# Fitting a nanobody to a ParB-like nuclease family protein

A surface that mixes hydrophobic side chains with charged ones sets a binder two tasks: covering the nonpolar patches closely, and leaving each nearby charge with water or a suitable partner. This site on a ParB-like nuclease family protein from Bacillaceae, built mostly from loops, poses both. All structures and binding outcomes described here were computed, not measured.

Target sequence: MKTLDDIILNRLRQSPPKDCSVVPGSTPVIAFGKFRSAKVATISLNPSYHEFDIVKGERRFHTLESLGITKYEEINETHKNLVLDYCERYFERPGIVYSDWFDRIADFLKKSTGYDYYDGTACHLDLSQWATLDVWGKLSSNQKKALISSSDLELLGEIIKNGQIHTLFLNGKTTSKEIFKYLNIKPQKILLRPTTKAEKTKYKVEGYVAQTDRILEMKIGRTINLIGWNTYLKYAGKDTIEILSQWVGQEIQIFKSQK

Starting nanobody: QVQLQESGGGLVQPGGSLRLSCAASGSISRFFFVGWYRQAPGKQRELVAAILNSGDTYYADSVKGRFTISRDNAKNTVYLQMNSLKPEDTAVYYCTAILSNSDLRYWGQGTQVTVSS

This is the structural model for those sequences.
Amino acid sequence: MKTLDDIILNRLRQSPPKDCSVVPGSTPVIAFGKFRSAKVATISLNPSYHEFDIVKGERRFHTLESLGITKYEEINETHKNLVLDYCERYFERPGIVYSDWFDRIADFLKKSTGYDYYDGTACHLDLSQWATLDVWGKLSSNQKKALISSSDLELLGEIIKNGQIHTLFLNGKTTSKEIFKYLNIKPQKILLRPTTKAEKTKYKVEGYVAQTDRILEMKIGRTINLIGWNTYLKYAGKDTIEILSQWVGQEIQIFKSQK
Amino acid sequence: QVQLQESGGGLVQPGGSLRLSCAASGSISRFFFVGWYRQAPGKQRELVAAILNSGDTYYADSVKGRFTISRDNAKNTVYLQMNSLKPEDTAVYYCTAILSNSDLRYWGQGTQVTVSS
């Protein structure tokens, strides 16, 4: 019987797909934060290449070179423990965190739900664990298909199955649509604010909700809540943030009361 | 606005050496990634060598042990030392870079390397 750690080791030993703009020598980013004990996770498409920057003389994540190896097949238990240490302690190093991306989301999660990356009650996961030099929106359909491999989706499902995550949050319309598509989940749309008001934002505010007991073919053994929204939080105005924060808080309470 | 200019290409006999240079018009100390791609006629462009801002290097299997990438931040230049050249190394070599604080990738114009007797 394979443990989650055995599955992670096997995943780390797989080379990236060819010609998919993967950051050279990068290791797959298994998770951001305490994925084994987190109650919720944000989920996106793939890690930013910024996660492989040097910040204040320190790495955010290990590479083959920092592990002292040249091939993924050389990754062993010691290497796995080093990689996972950086993944699990990601938010324990606040001067190193990629704050341009995480700070806005962290503030939103704390306000709306009380969950927090920095206390370990929230983590971040991706459909593809490979960071790319080109941003996701500039990748071809064939590159995206190769980057979201069956191994990536299997690891995602195993992390959720073996952990305590009850809710996945999806930030933004495009990210939500792609994730629901790849997971073969049809969300319910909820109109939170129509477009007809005189406000400068003019765009409607929508929520997406779904529940599932599986990640594709993998049964989780419990119900998982999915909550997404159509506005990318980085660019959202204060009114939009307030509407979404109140709604997300309500959806969490509804889900928890249903058990 | 970053411009990349390659130099150092040319005609060389098998077994010879060339040193390619990629000079940047801006500071390269903020580059996350600088790489050399090559493209032979009728072939797809392939990554040959790269250096990250960490100092980590990458080499394609076909060039390991023969090619060395390095950077000189003071001169805003990245080098590709190419030794033991083979006819299969004949291609246009392109420098490419990504700044750490930008999602923009920059490409040079390319420099021809021809390995022929």
């Amino acid at each position: 019987m394979k443990t989650l750690d055995d599955i992670i080791l096997n995943r780390l030993r797989q080379s990236p797909p060819k010609d998919c703009s993967v950051v050279p020598g990068s290791t797959p980013v298994i998770a951001f934060g305490k994925f084994r004990s987190a109650k919720v996770a944000t989920i996106s498409l793939n890690p930013s290449y910024h996660e492989f920057d040097i910040v204040k003389g320190e790495r955010r994540f290990h590479t083959l070179e920092s592990l002292g190896i040249t091939k993924y097949e050389e990754i062993n238990e010691t290497h796995k423990n080093l990689v996972l240490d950086y993944c699990e302690r990601y938010f324990e190093r606040p001067g190193i965190v990629y704050s341009d991306w995480f700070d806005r989301i962290a503030d939103f999660l704390k306000k709306s739900t009380g969950y927090d990356y920095y206390d370990g009650t929230a983590c971040h996961l991706d459909l593809s664990q490979w960071a790319t030099l080109d941003v996701w929106g500039k990748l071809s359909s064939n590159q995206k298909k190769a980057l979201i491999s069956s191994s990536d989706l299997e690891l995602l499902g195993e992390i959720i199955k073996n952990g305590q995550i009850h809710t996945l949050f999806l930030n933004g319309k495009t990210t939500s649509k792609e994730i629901f598509k790849y997971l073969n989940i049809k969300p319910q749309k909820i109109l939170l604010r129509p477009t007809t008001k005189a406000e400068k934002t003019k765009y409607k505010v929508e929520g997406y909700v779904a529940q599932t007991d599986r990640i594709l073919e993998m049964k989780i053994g419990r119900t998982i809540n999915l909550i997404g929204w159509n506005t990318y939080l980085k660019y959202a105005g204060k009114d939009t943030i307030e509407i979404l924060s109140q709604w997300v808080g309500q959806e969490i309470q509804i889900f928890k009361s249903q058990k | 606005q970053v411009q990349l200019q390659e130099s150092g290409g040319g005609l060389v006999q098998p077994g010879g050496s060339l040193r390619l240079s990629c000079a940047a018009s801006g500071s390269i100390s903020r580059f996350f990634f600088v790489g050399w791609y090559r493209q032979a006629p009728g072939k797809q462009r392939e990554l040959v060598a790269a250096i990250l801002n960490s100092g980590d290097t990458y080499y394609a299997d076909s060039v390991k042990g023969r090619f060395t990438i390095s950077r000189d931040n003071a001169k805003n230049t990245v080098y590709l030392q190419m030794n033991s050249l083979k006819p299969e190394d004949t291609a246009v070599y392109y420098c490419t870079a990504i700044l750490s604080n930008s999602d923009l990738r920059y490409w040079g114009q390319g420099t021809q390397v021809t390995v022929s007797s």

Residues are numbered sequentially along each chain, without an antibody numbering scheme. Each variant was made from, and compared with, the best design up to that point, called the parent sequence.

## The hydrophobic surface around target Leu133

Ile98Leu, in CDR3, was predicted to boost binding. Both side chains lay against target Tyr49 and Leu133, but the variant also brought binder Leu47 and Ala50 onto target Pro24. Leucine is the same size as isoleucine and branches farther from the backbone, which may have let the surfaces settle together. The variant became the parent sequence.

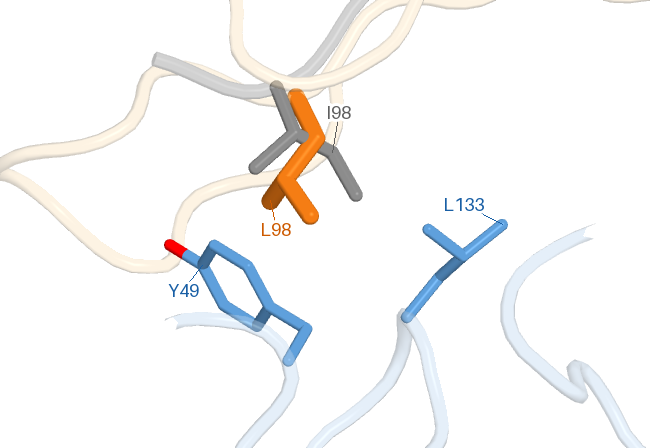
Ile98Leu beside target Tyr49 and Leu133, with the old side chain gray, the new one orange and target residues blue. Throughout, dashed lines are the polar contacts of just the one model drawn; a bond that most other predictions lack is treated as absent in the text.

Phe33Leu, in CDR1, was predicted to diminish binding. Leucine still reached target Pro24 and Leu133, and binder Ser102 gained a backbone hydrogen bond to target His50. However, binder Ala50 and Arg105 lost their packing against Pro24 and Leu133, respectively. The cost may therefore have arisen in the surrounding fit, and the parent sequence kept Phe33.

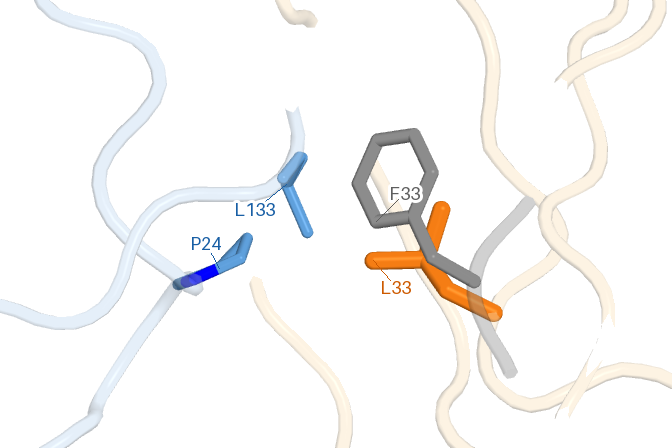
Phe33Leu with target Pro24 and Leu133.

## CDR2, its neighbors and the target's Pro24 loop

Leu52Ile+Ser54Asp was predicted to bind far worse and was set aside. In the parent sequence, Leu52 grazed target Val23 and Pro24, while Ser54 rested on target Ile54. The variant could not be placed reliably on the target, so there were no new contacts to explain the result, and neither mutation could be blamed individually.

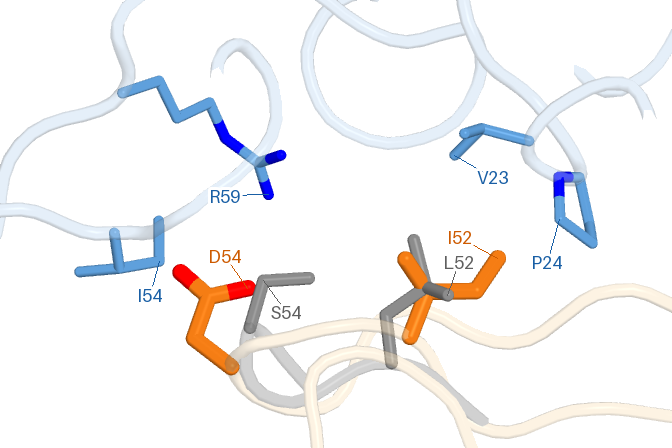
Leu52Ile+Ser54Asp laid onto the parent sequence's pose, with target Val23, Pro24, Ile54 and Arg59.

Phe33Leu+Leu52Ile+Asp56Ser was predicted to bind better and became the parent sequence. Binder Asp56 had formed a salt bridge with target Arg59 and a hydrogen bond with target Thr63, but it also pressed against the target's like-charged Glu65. With neutral serine there and the nanobody in a shifted pose, Ser56 and Ile52 both met target Pro24, while Leu33 touched only target Leu133.

Elsewhere, framework Tyr37 gained packing and a hydrogen bond with target Asp134, and binder Leu47 moved from target Pro24 to Ser21. Binder Ala50 left Pro24, and binder Phe32 left target Val23. Relief of charge repulsion may have contributed, although the mutations came together. Notably, Phe33Leu had been unfavorable alone: a mutation that loses in isolation can belong to a successful combination.

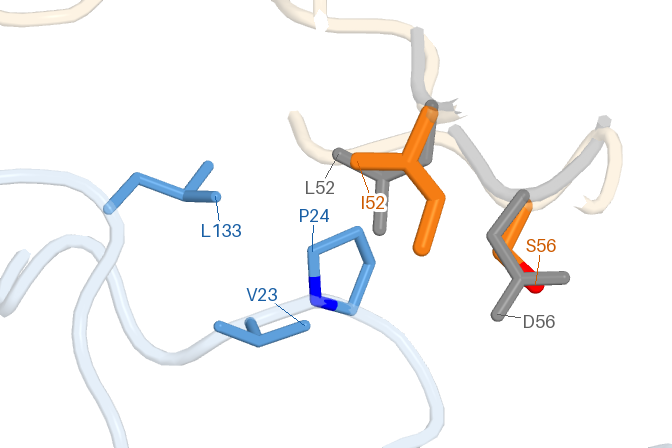
Asp56Ser and Leu52Ile with target Val23, Pro24 and Leu133, the old binder laid onto the new pose.

Tyr58Ile+Arg105Trp was expected to hurt badly and was not kept. Binder Tyr58 had covered target Ser21 and Pro24 while hydrogen bonding to the Ser21 backbone, and Arg105 in CDR3 had bonded to the backbone of target Leu133. No dependable pose emerged. Isoleucine lacks tyrosine's ring and hydroxyl, and tryptophan lacks arginine's flexible reach, so either could have been responsible.

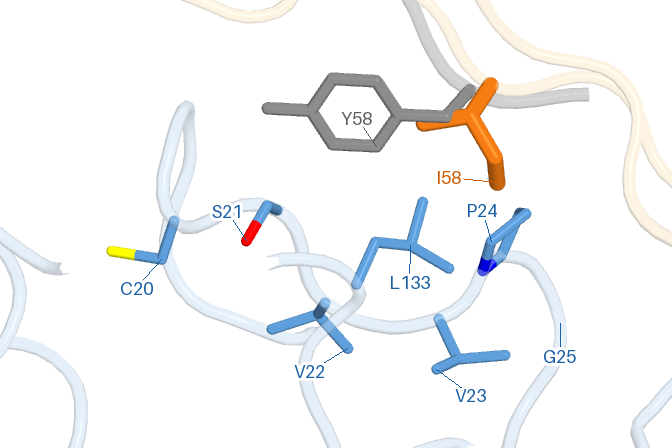
Tyr58Ile laid onto the parent sequence's pose, with target Cys20 through Gly25 and Leu133.

Ala50Met+Tyr58Leu was predicted to be strongly deleterious, leaving the parent sequence unchanged. Binder Ala50 had only brushed target Leu133, and the variant's placement was uncertain. Methionine may have crowded that space, while leucine could not supply tyrosine's hydrogen bond. Both replacements of Tyr58 suggested that it mattered, but each came with another mutation.

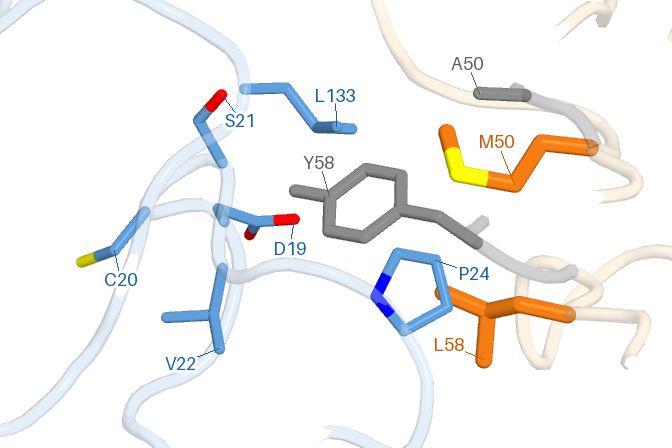
Ala50Met+Tyr58Leu near target Asp19 through Val22, Pro24 and Leu133.

Leu33Tyr was predicted to diminish binding sharply, so Leu33 stayed. Tyrosine contacted target Leu133 just as leucine had, but a salt bridge between framework Asp61 and target Lys18 disappeared. The local contacts did not explain so large an effect, though a longer, more polar side chain might have disturbed the nanobody's seating.

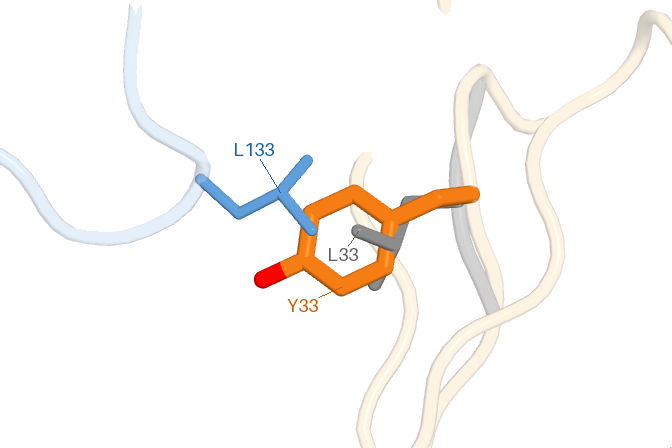
Leu33Tyr next to target Leu133.

With the reversion Ile52Leu, the nanobody was predicted to bind much worse. Isoleucine had sat against target Pro24, whereas leucine found no stable partner. The pose shifted, separating binder Tyr37 from target Asp134 and binder Phe32 from target Leu133, and bringing binder Glu46 near the similarly negative target Asp19. New contacts from binder Phe32 to target Val23 and binder Leu33 to Pro24 apparently did not compensate. Ile52 was retained; its branch close to the backbone probably helped support the parent sequence's pose.

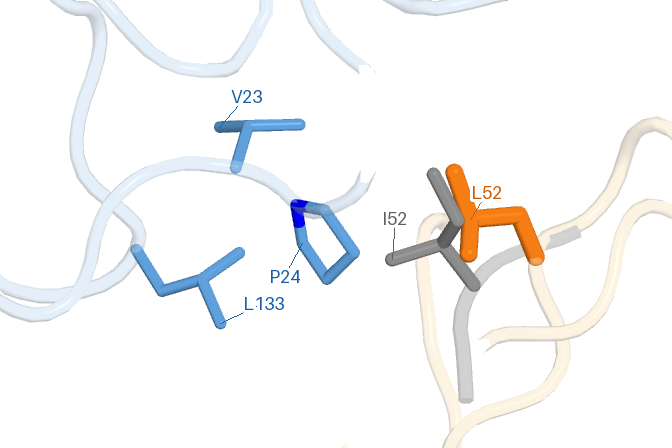
Ile52Leu with target Val23, Pro24 and Leu133.

Ser56Tyr was expected to hurt considerably and was discarded. Serine had touched target Pro24, and the ring extended that contact to target Gly25 and Glu65. Binder Phe32 and Leu98 also gained packing, on target Val23 and Leu133 respectively. Yet framework Tyr37 and Leu47 lost their holds on target Asp134 and Ser21, and binder Glu46 again approached target Asp19. Extra contact in one place seems to have cost a better arrangement elsewhere.

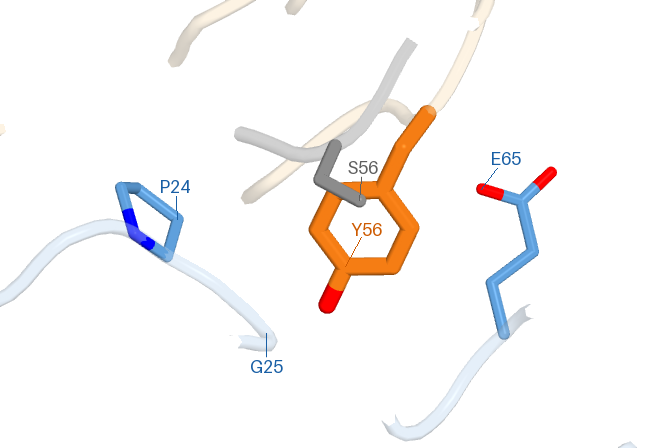
Ser56Tyr alongside target Pro24, Gly25 and Glu65.

## CDR1 and CDR3 near target Tyr49 and His50

Phe32Pro was predicted to be highly deleterious and was dropped. The binder's phenylalanine had spanned target Tyr49, Asp53 and Leu133, and the variant had no well-defined pose. Proline removes the aromatic surface and restricts the backbone, either of which could account for this.

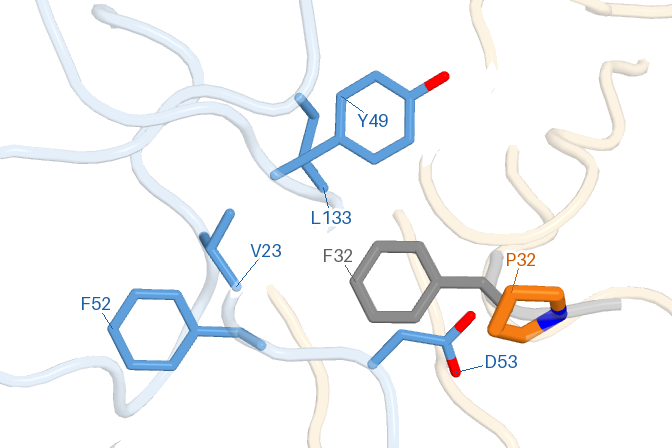
Phe32Pro laid onto the parent sequence's pose, with target Val23, Tyr49, Phe52, Asp53 and Leu133.

Phe32Leu+Ser102Gly was predicted to bind far worse and was not carried forward. It too lacked a trustworthy pose. Leucine may have been too small to replace the ring, or glycine may have loosened CDR3 where Ser102 had made a backbone hydrogen bond to target His50.

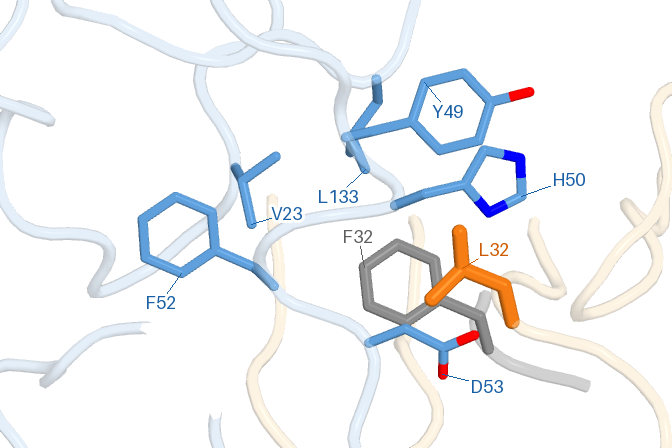
Phe32Leu among target Val23, Tyr49, His50, Phe52, Asp53 and Leu133.

Ile52Leu+Asp103Thr was predicted to diminish binding greatly, and the parent sequence stood. This time Leu52 maintained contact with target Pro24, but Thr103 only skimmed target His50, to which Asp103 had hydrogen bonded. Losing that bond may have mattered, although Ile52Leu had already been very costly alone.

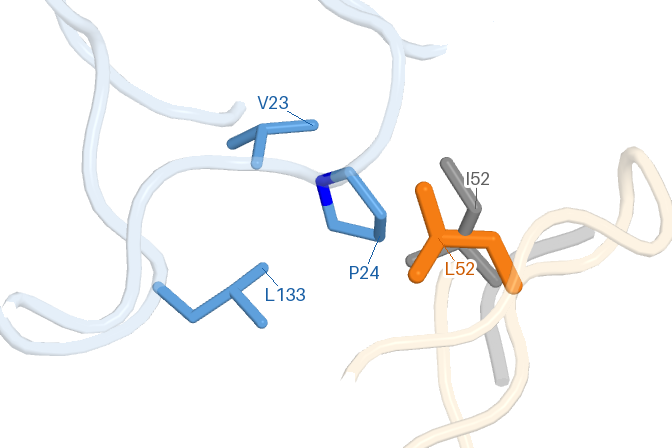
Ile52Leu, from the paired mutations, with target Val23, Pro24 and Leu133.

Phe32Asn+Leu33Val+Asp103Ser was expected to hurt severely and was rejected. No reliable complex was obtained. The mutations shrank the binder side chains facing target Tyr49, Leu133 and His50, plausibly weakening both packing and hydrogen bonding, but their effects could not be separated.

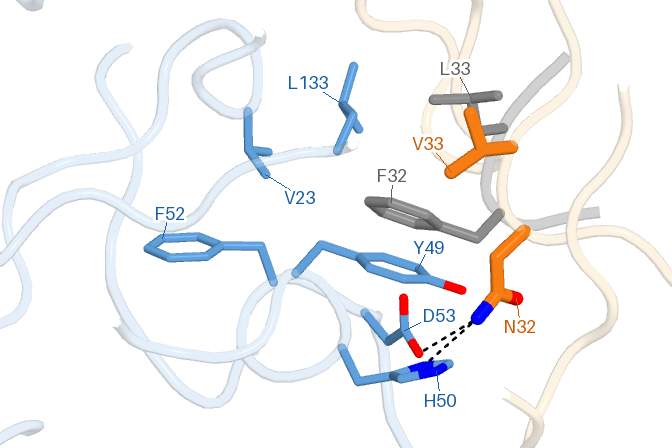
Phe32Asn and Leu33Val with target Val23, Tyr49, His50, Phe52, Asp53 and Leu133.

## The charged patch around target Arg59

Ser54Asp+Asn101Gly was predicted to be beneficial and became the parent sequence. Binder Ser54 had made only glancing contact with target Glu65. Aspartate lay against target Ile54 and formed a salt bridge with target Arg59, despite the nearby negative charge of Glu65. In CDR3, Gly101 preserved asparagine's backbone hydrogen bond to target Asp53. Binder Asn53 gained a hydrogen bond to the Ile54 backbone, while binder Asp61 lost its packing against target Lys18.

The new salt bridge was a likely contributor, though glycine may also have helped. Ser54Asp had earlier appeared in a strongly disfavored variant that still carried Asp56, so perhaps this patch accepted one binder carboxylate more readily than two.

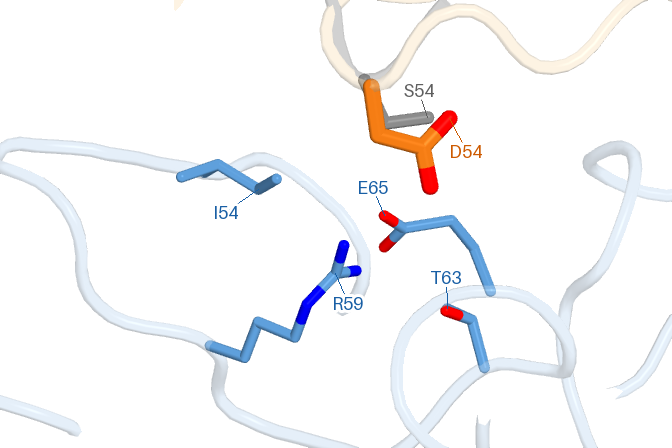
Ser54Asp with target Ile54, Arg59, Thr63 and Glu65.

Asp54Gln was predicted to bind worse, so aspartate remained. Glutamine kept the contact with target Ile54, added a hydrogen bond to the backbone of target Phe52 and removed the like-charge pairing with target Glu65. Binder Asp61 also regained its packing against target Lys18. However, the salt bridge to target Arg59 became an ordinary hydrogen bond, suggesting that the charge pair was worth more than those gains.

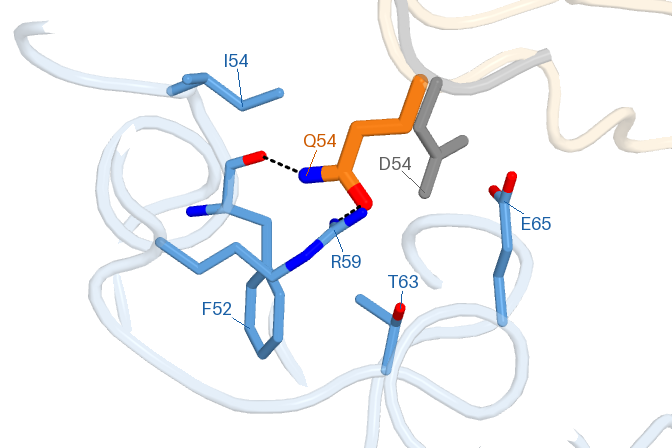
Asp54Gln with target Phe52, Ile54, Arg59, Thr63 and Glu65.

## The interface as a whole

The best design carried Phe33Leu+Leu52Ile+Ser54Asp+Asp56Ser+Ile98Leu+Asn101Gly. It was predicted to bind far better than the starting nanobody, and its interface was modelled with confidence.

Final nanobody: QVQLQESGGGLVQPGGSLRLSCAASGSISRFFLVGWYRQAPGKQRELVAAIINDGSTYYADSVKGRFTISRDNAKNTVYLQMNSLKPEDTAVYYCTALLSGSDLRYWGQGTQVTVSS

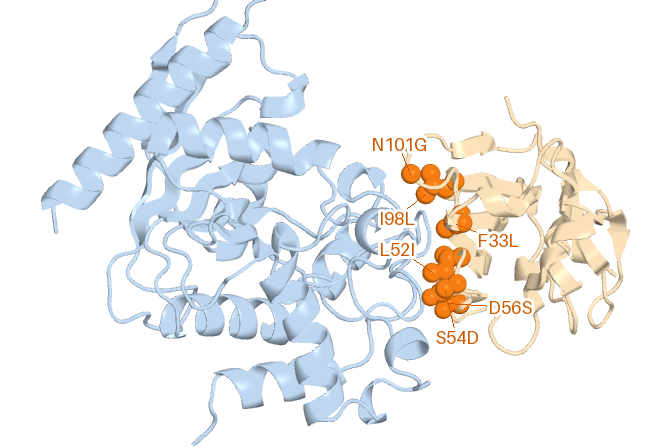
The final complex, with the target pale blue, the binder pale orange and side chains that differ from the start as orange spheres.

The predictions favored closely fitted hydrophobic side chains on the binder: aromatic Phe32 across target Tyr49, Phe52, Asp53 and Leu133, with Leu33 on Leu133 and Leu98 on Tyr49. Around target Pro24, they favored beta-branched Ile52, small, neutral Ser56 and probably the ring and hydroxyl of Tyr58.

Among polar contacts, they preferred a negative charge at binder position 54, facing target Arg59. The best model also paired binder Tyr37, Asp61 and Asp103 with target Asp134, Lys18 and His50, respectively, although none of these was tested in isolation.

The predictions argued against replacing Phe32, putting tyrosine at binder position 33 or 56, or returning position 52 to leucine. They also suggested caution with any mutation that pulls the framework off its partners or brings acidic groups together without a compensating positive charge.